Side-chain swaps in an antibody Fv against an ABM domain-containing protein

The target was an ABM domain-containing protein from Actinomycetota.

Target sequence: MVLEVTLIDVLPGRDGDFLEAYRLARPLIAGADGCRSVRVKRGTEASTRFLLLVEWDSIEAHEQNFRRTERFAQWRASIATTLAQPPLAEYFTDVIPDDARPHPDHDFFAA

Starting Fv (H: and L: mark its heavy and light chains, each numbered sequentially; unprefixed residues are the target's): VH: EVQLLESGGGLVQPGGSLRLSCAASGFTSRIFVMSWVRQAPGKGLEWVSAIKGIVGRAYYADSVKGRFTISRDNSKNTLYLQMNSLRAEDTAVYYCAKSYGPKDYWGQGTLVTVSS VL: DIQMTQSPSSLSASVGDRVTITCRASQSVFGFVNWYQQKPGKAPKLLIYAISNQHSGVPSRFSGSGSGTDFTLTISSLQPEDFATYYCQQLFDPPFFTFGQGTKVEIK

All structures and effects described here were computed, not measured.

1. For the binder carrying H:F32L/H:G53E/L:L91Q, association with the target was predicted to be favored over the starting design. In CDR-H1, H:Phe32 had rested on Leu7, whereas H:Leu32 met Leu88. H:Glu53 only grazed Glu90, as the glycine had, and L:Gln91 kept the leucine's contact with Pro86. H:Val33 and H:Lys52 gained packing on the Leu88–Glu90 strand, while H:Gly101 lost its backbone hydrogen bond to Gln85. No single swap could be credited, and all three were carried forward in the new parent.

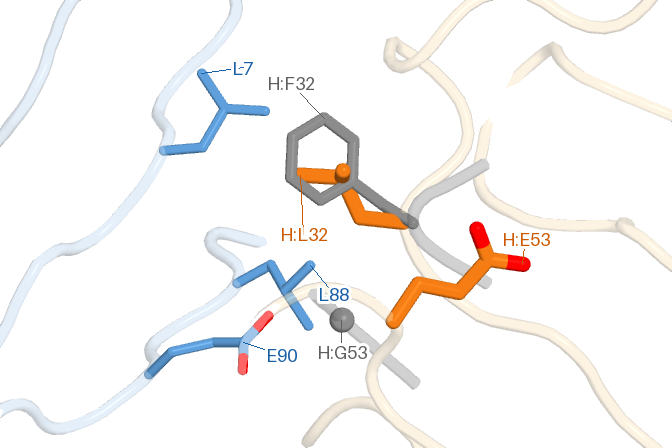
H:F32L and H:G53E are shown with Leu7, Leu88 and Glu90, with old side chains in gray, new ones in orange and target residues in blue. The close-ups each come from a single predicted structure, whose polar contacts are dashed; only those that persist from model to model count as bonds in the text.

2. Next to the parent, the H:I54L variant was predicted to bind better. Both residues at this CDR-H2 position made a backbone hydrogen bond to Glu90 and packed against Glu90 and Phe92. The contacts did not explain the gain, though leucine, branching farther from the backbone, may have fitted the strand more easily. This candidate became the parent.

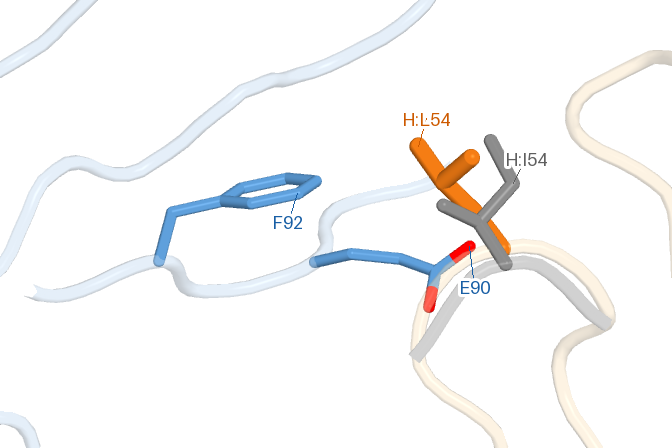
H:I54L is shown with Glu90 and Phe92.

3. Carrying L:N53Y, the modelled complex appeared less stable than the parent. L:Asn53 in CDR-L2 had scarcely reached the loop residue Leu11. The tyrosine packed against it, and H:Tyr100 gained a hydrogen bond to the Leu88 backbone. These added contacts left the decline unexplained, and the asparagine stayed.

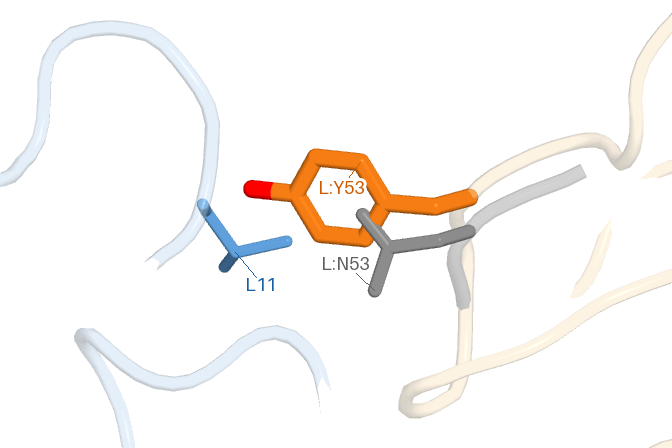
L:N53Y is shown with Leu11.

4. Per the model, binding after H:Y100N fell far below that of the parent. H:Tyr100 in CDR-H3 had lain across Gln85, Pro86 and Leu88 and hydrogen-bonded to the Pro86 backbone. Asparagine kept only the packing on Gln85, and L:Pro94 also lost touch with Leu88. Aromatic rings pack well against proline, and a small amide probably could not replace that surface.

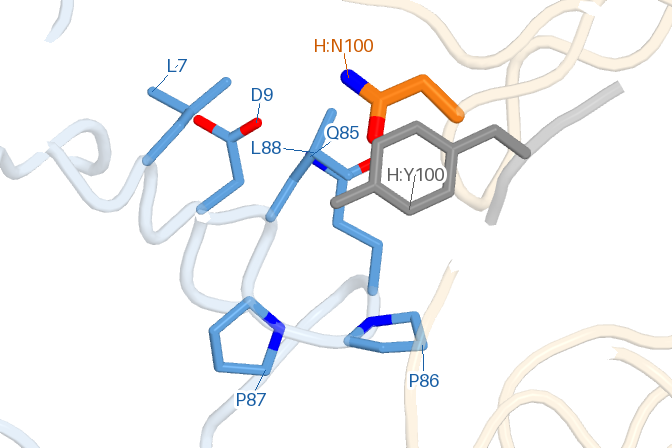
H:Y100N is shown with Leu7, Asp9 and Gln85 through Leu88.

5. With H:L32P/H:L54I/L:A50G, predicted association was disfavored relative to the parent. H:Pro32 packed on Leu88, which H:Leu32 only skimmed in the current parent, and H:Ile54 kept the leucine's contacts. L:Gly50 gave up the alanine's faint contact with Leu83 and Ala84. H:Arg57 gained packing on Ile59, but H:Val33 parted from Leu88, L:Phe32 from Ala80 and L:Gln91 from Pro86. Undoing candidate 2 may have contributed, although the three effects could not be separated.

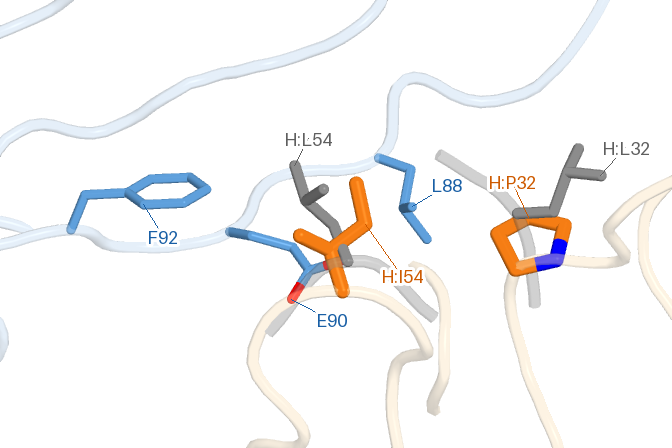
H:L54I and H:L32P are shown with Leu88, Glu90 and Phe92.

6. The L:F30W variant was expected to bind worse than the parent. Phenylalanine and tryptophan at this CDR-L1 position both lay against the helix residues Ala73, Arg76 and Ala77. The larger ring found no new partner, but the contacts offered no clear cause for the loss.

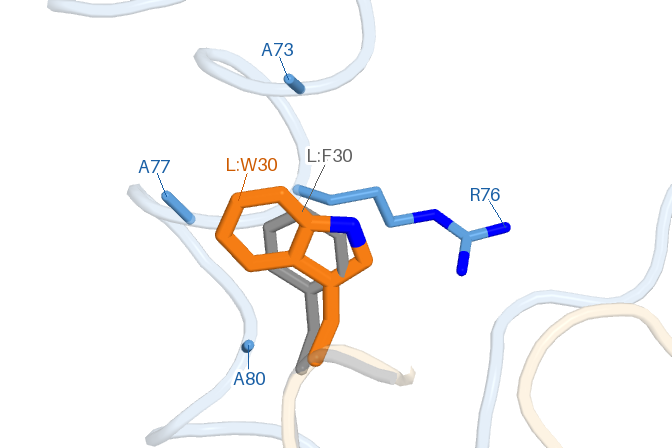
L:F30W is shown with Ala73, Arg76, Ala77 and Ala80.

7. With H:V55L/H:Y100N/L:P94I, the complex was predicted to be far less stable than the parent. H:Val55 had packed on Glu90 and Phe92 and made a backbone hydrogen bond to Glu90, while H:Tyr100 and L:Pro94 had both covered Pro86 and Leu88. The candidate could not be placed reliably on the target, so its contacts were unknown. H:Y100N had been costly alone, leaving the other swaps impossible to judge.

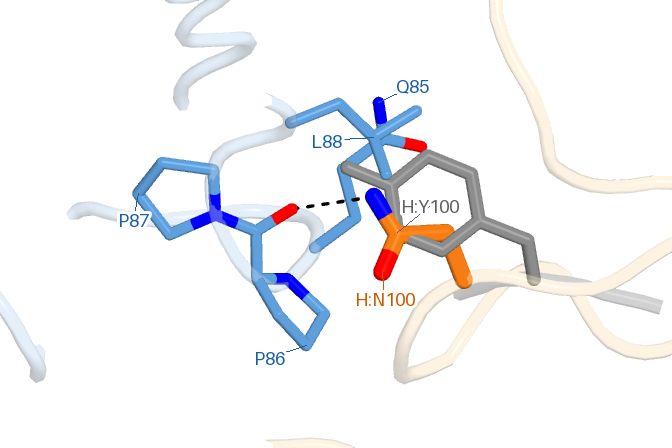
H:Y100N is shown with Gln85, Pro86, Pro87 and Leu88.

8. After L:P94N, computed binding dropped well below the parent's. L:Pro94 in CDR-L3 had nestled against Pro86 and Leu88, and asparagine traded this for a hydrogen bond to the Pro87 backbone. The neighboring L:Phe92 lost its backbone hydrogen bond to Arg76, and L:Asp93 lost its salt bridge with Arg67. The rigid proline had probably both supplied a nonpolar surface and held the loop in shape.

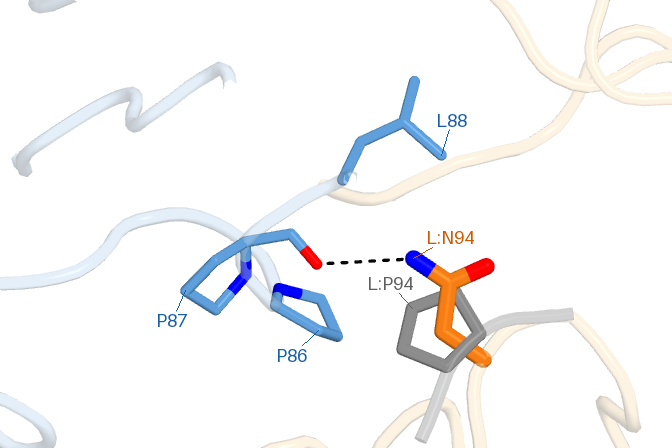
L:P94N is shown with Pro86, Pro87 and Leu88.

9. For the binder carrying L:Y49I, the model favored association less than for the parent. The framework residue L:Tyr49 had only brushed Leu11 and Ala84, and isoleucine made no lasting contact. L:Phe32 also came away from Ala80, and L:Gln91 from Pro86, suggesting that the tyrosine helped position residues closer to the target.

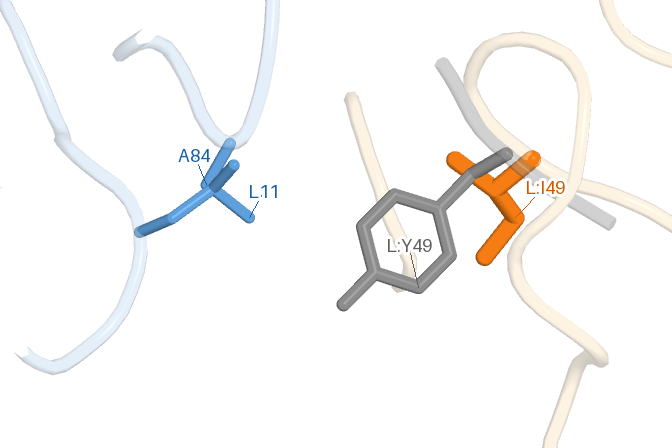
L:Y49I is shown with Leu11 and Ala84.

10. Next to the parent, the H:Y100S variant was predicted to bind far worse. Serine hydrogen-bonded to Gln85 but lacked the tyrosine's packing on Gln85, Pro86 and Leu88 and its bond to the Pro86 backbone. H:Pro102 lost its hold on Gln85 too. As with asparagine, a small polar group seemed a poor substitute for the ring.

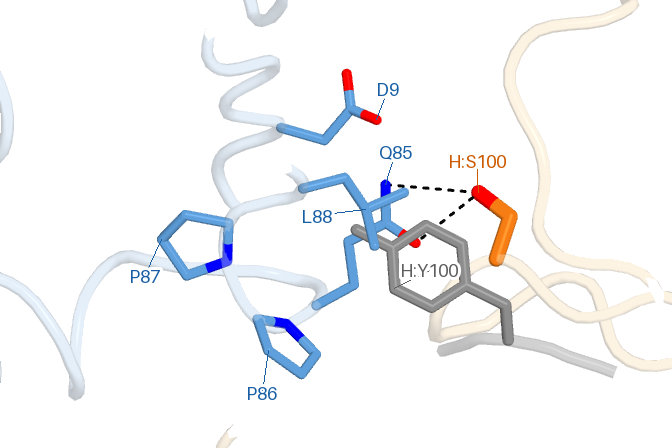
H:Y100S is shown with Asp9 and Gln85 through Leu88.

11. Carrying H:K52R/H:P102R/H:K103N, the modelled complex looked much less stable than the parent. H:Arg52 kept the lysine's contact with Leu88 and hydrogen bond to the Ala89 backbone, but not its packing on Glu90. In CDR-H3, H:Arg102 and H:Asn103 barely reached Gln85, which the proline had packed against and the lysine had hydrogen-bonded. H:Val33 left Leu88, and H:Leu54 lost its bond to Glu90 and packing on Phe92. Removing a like charge near Arg49, that of H:Lys103, evidently did not compensate, though no one swap could be blamed.

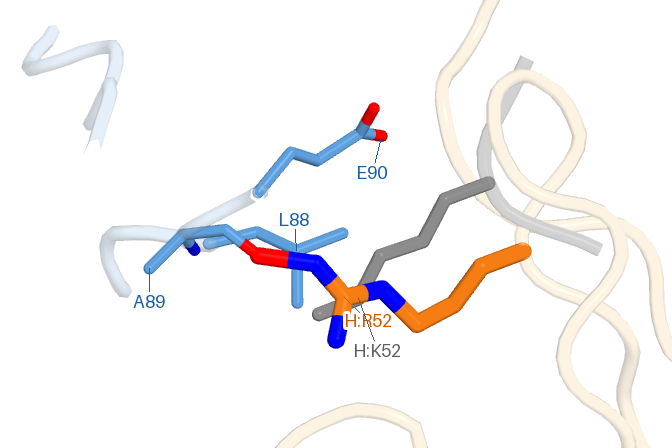
H:K52R is shown with Leu88, Ala89 and Glu90.

12. Per the model, H:K52S moved binding sharply downward from the parent. H:Lys52 in CDR-H2 had stretched along Leu88 and Glu90 and hydrogen-bonded to the Ala89 backbone. Serine offered only a hydrogen bond to Glu90, and L:Pro94 slipped off Leu88. The lysine's long carbon chain and charged tip probably both suited this acidic, partly nonpolar strand.

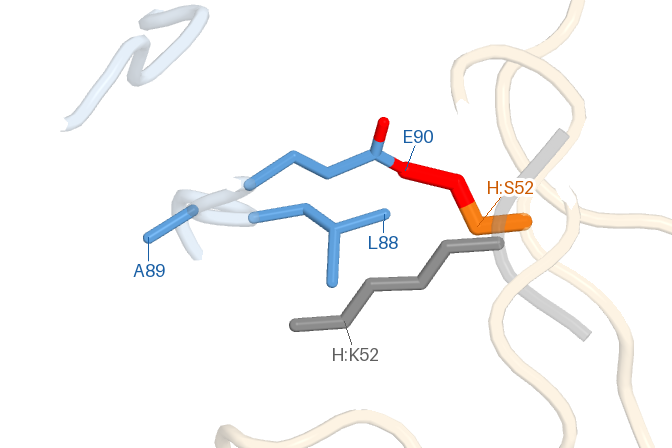
H:K52S is shown with Leu88, Ala89 and Glu90.

13. With H:R57Y, predicted association was strongly disfavored relative to the parent. Arginine and tyrosine at this CDR-H2 position both made only glancing contact with Ile59 and Tyr91. The contacts did not account for so large an effect, and the arginine was retained.

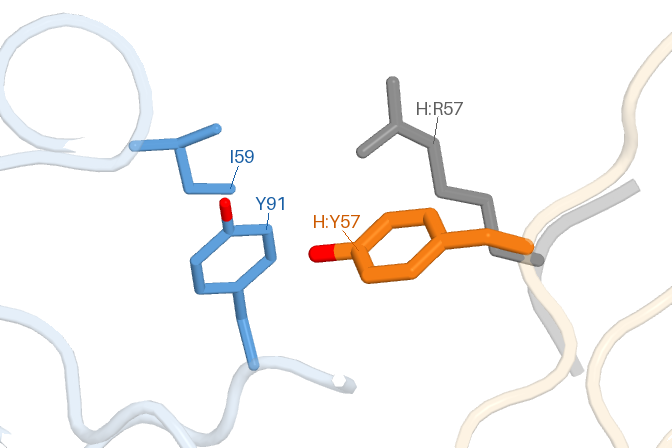
H:R57Y is shown with Ile59 and Tyr91.

14. The L:F32Q variant was expected to bind better than the parent. L:Phe32 in CDR-L1 had touched Ala80, Leu83, Gln85 and Pro86, whereas glutamine packed only on Gln85 and Pro86. A slimmer, polar side chain may have suited the exposed loop backbone, although the contacts alone did not explain the gain. This candidate became the parent.

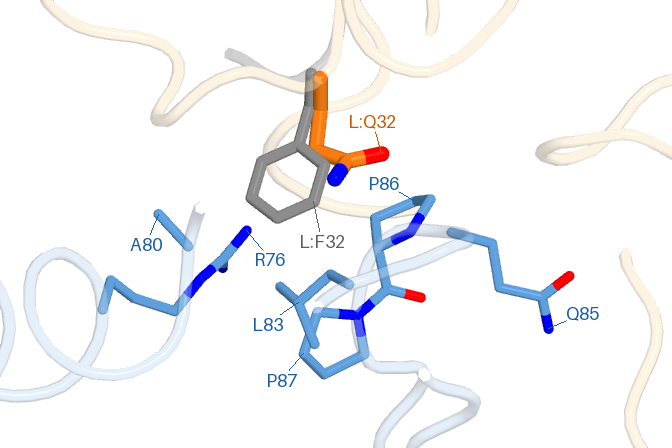
L:F32Q is shown with Arg76, Ala80, Leu83, Gln85, Pro86 and Pro87.

15. Carrying H:Y100P, the predicted complex appeared less stable than the new parent. Here H:Tyr100 had packed on Gln85 and Pro86 and hydrogen-bonded to both. Proline kept only the packing on Pro86, and H:Lys103 no longer lay near Arg49. The decline was milder than with asparagine or serine in the earlier parent, perhaps because Pro86 stayed covered.

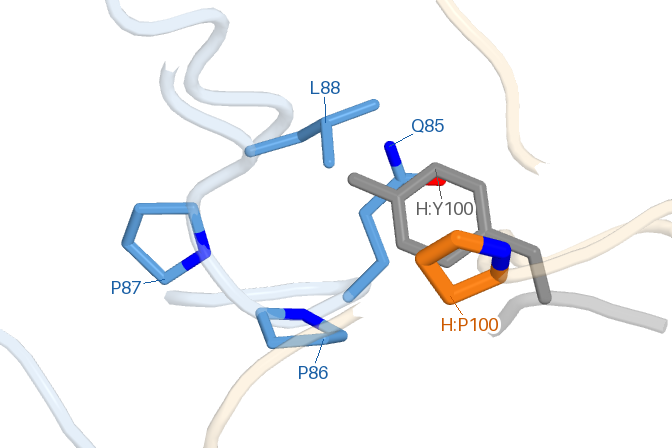
H:Y100P is shown with Gln85, Pro86, Pro87 and Leu88.

16. When L:N53Y was tried in the new parent, computed binding again moved downward. Tyrosine once more packed on Leu11, which asparagine had hardly touched. The cause remained unclear, but in neither parent did the extra contact bring a benefit.

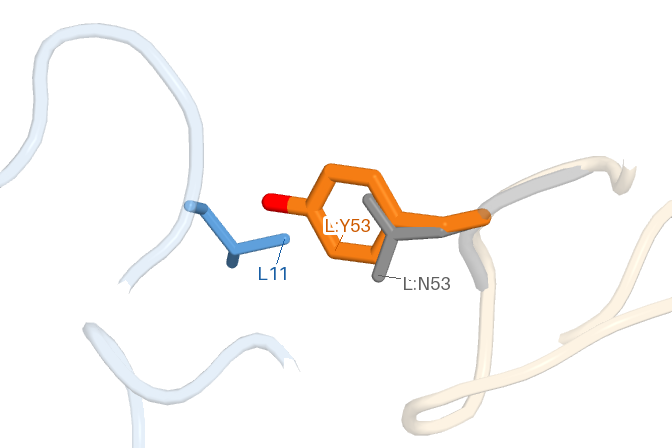
L:N53Y is shown with Leu11.

17. For the binder carrying L:F92D, association was predicted to be far less favorable than for the parent. L:Phe92 in CDR-L3 had packed against the helix at Phe72 and Arg76, with a backbone hydrogen bond to Arg76. Aspartate replaced these with a salt bridge to Arg76. An exposed ion pair competes with water and probably could not repay the lost aromatic packing.

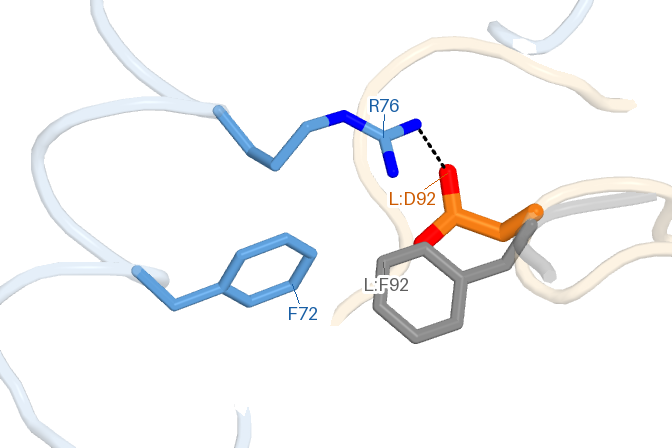
L:F92D is shown with Phe72 and Arg76.

18. Next to the parent, the L:Q91N variant was predicted to bind much worse. L:Gln91 in CDR-L3 had packed on Pro86, but asparagine, one methylene shorter, barely reached it. L:Gln32 also lost its packing on Gln85, and L:Phe92 its packing on Arg76. Since the original leucine had also packed on Pro86, reach seemed more important than the amide.

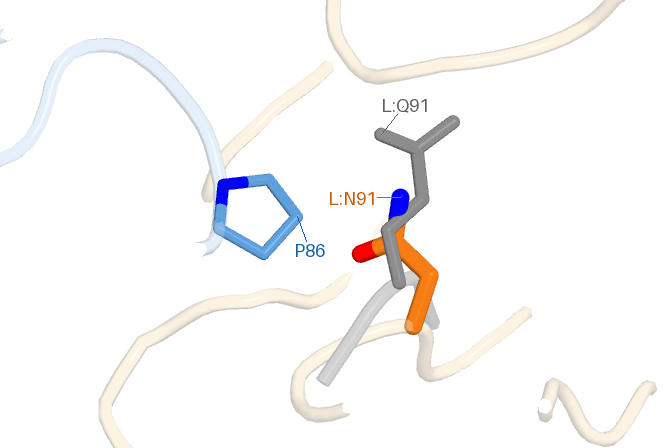
L:Q91N is shown with Pro86.

The best design overall was candidate 14, which carried H:F32L/H:G53E/H:I54L/L:F32Q/L:L91Q. It was predicted to bind far better than the starting Fv, and its interface was modelled with confidence.

Final sequence: VH: EVQLLESGGGLVQPGGSLRLSCAASGFTSRILVMSWVRQAPGKGLEWVSAIKELVGRAYYADSVKGRFTISRDNSKNTLYLQMNSLRAEDTAVYYCAKSYGPKDYWGQGTLVTVSS VL: DIQMTQSPSSLSASVGDRVTITCRASQSVFGQVNWYQQKPGKAPKLLIYAISNQHSGVPSRFSGSGSGTDFTLTISSLQPEDFATYYCQQQFDPPFFTFGQGTKVEIK

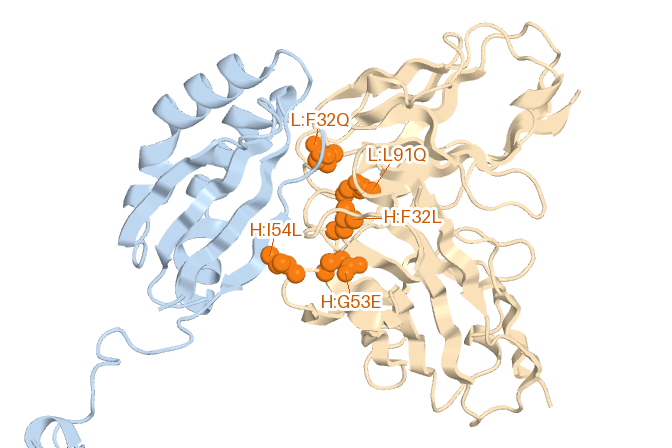
The whole final complex is shown with the target in pale blue, the binder in pale orange and the side chains that differ from the start as orange spheres.

The predictions favored a binder that covered the Gln85–Pro86 loop while gripping the strand and helix on either side. At the loop, they favored an aromatic ring with a hydroxyl at H:Tyr100, a rigid nonpolar L:Pro94, enough reach at L:Gln91, and glutamine over phenylalanine at L:32. Along the Leu88–Phe92 strand, they favored the long, charged H:Lys52 and leucine over isoleucine at H:54, with H:Leu54 and H:Val55 making backbone hydrogen bonds to Glu90. On the helical face, they favored phenylalanine at L:30 and L:92 around Arg76, with L:Asp93 paired to Arg67.

The predictions disfavored shortening these central side chains or trading their packing for an isolated hydrogen bond or salt bridge. They also disfavored larger rings at L:30 and L:53, and the replacements tried for H:Arg57 and L:Tyr49, even though those residues hardly touched the target.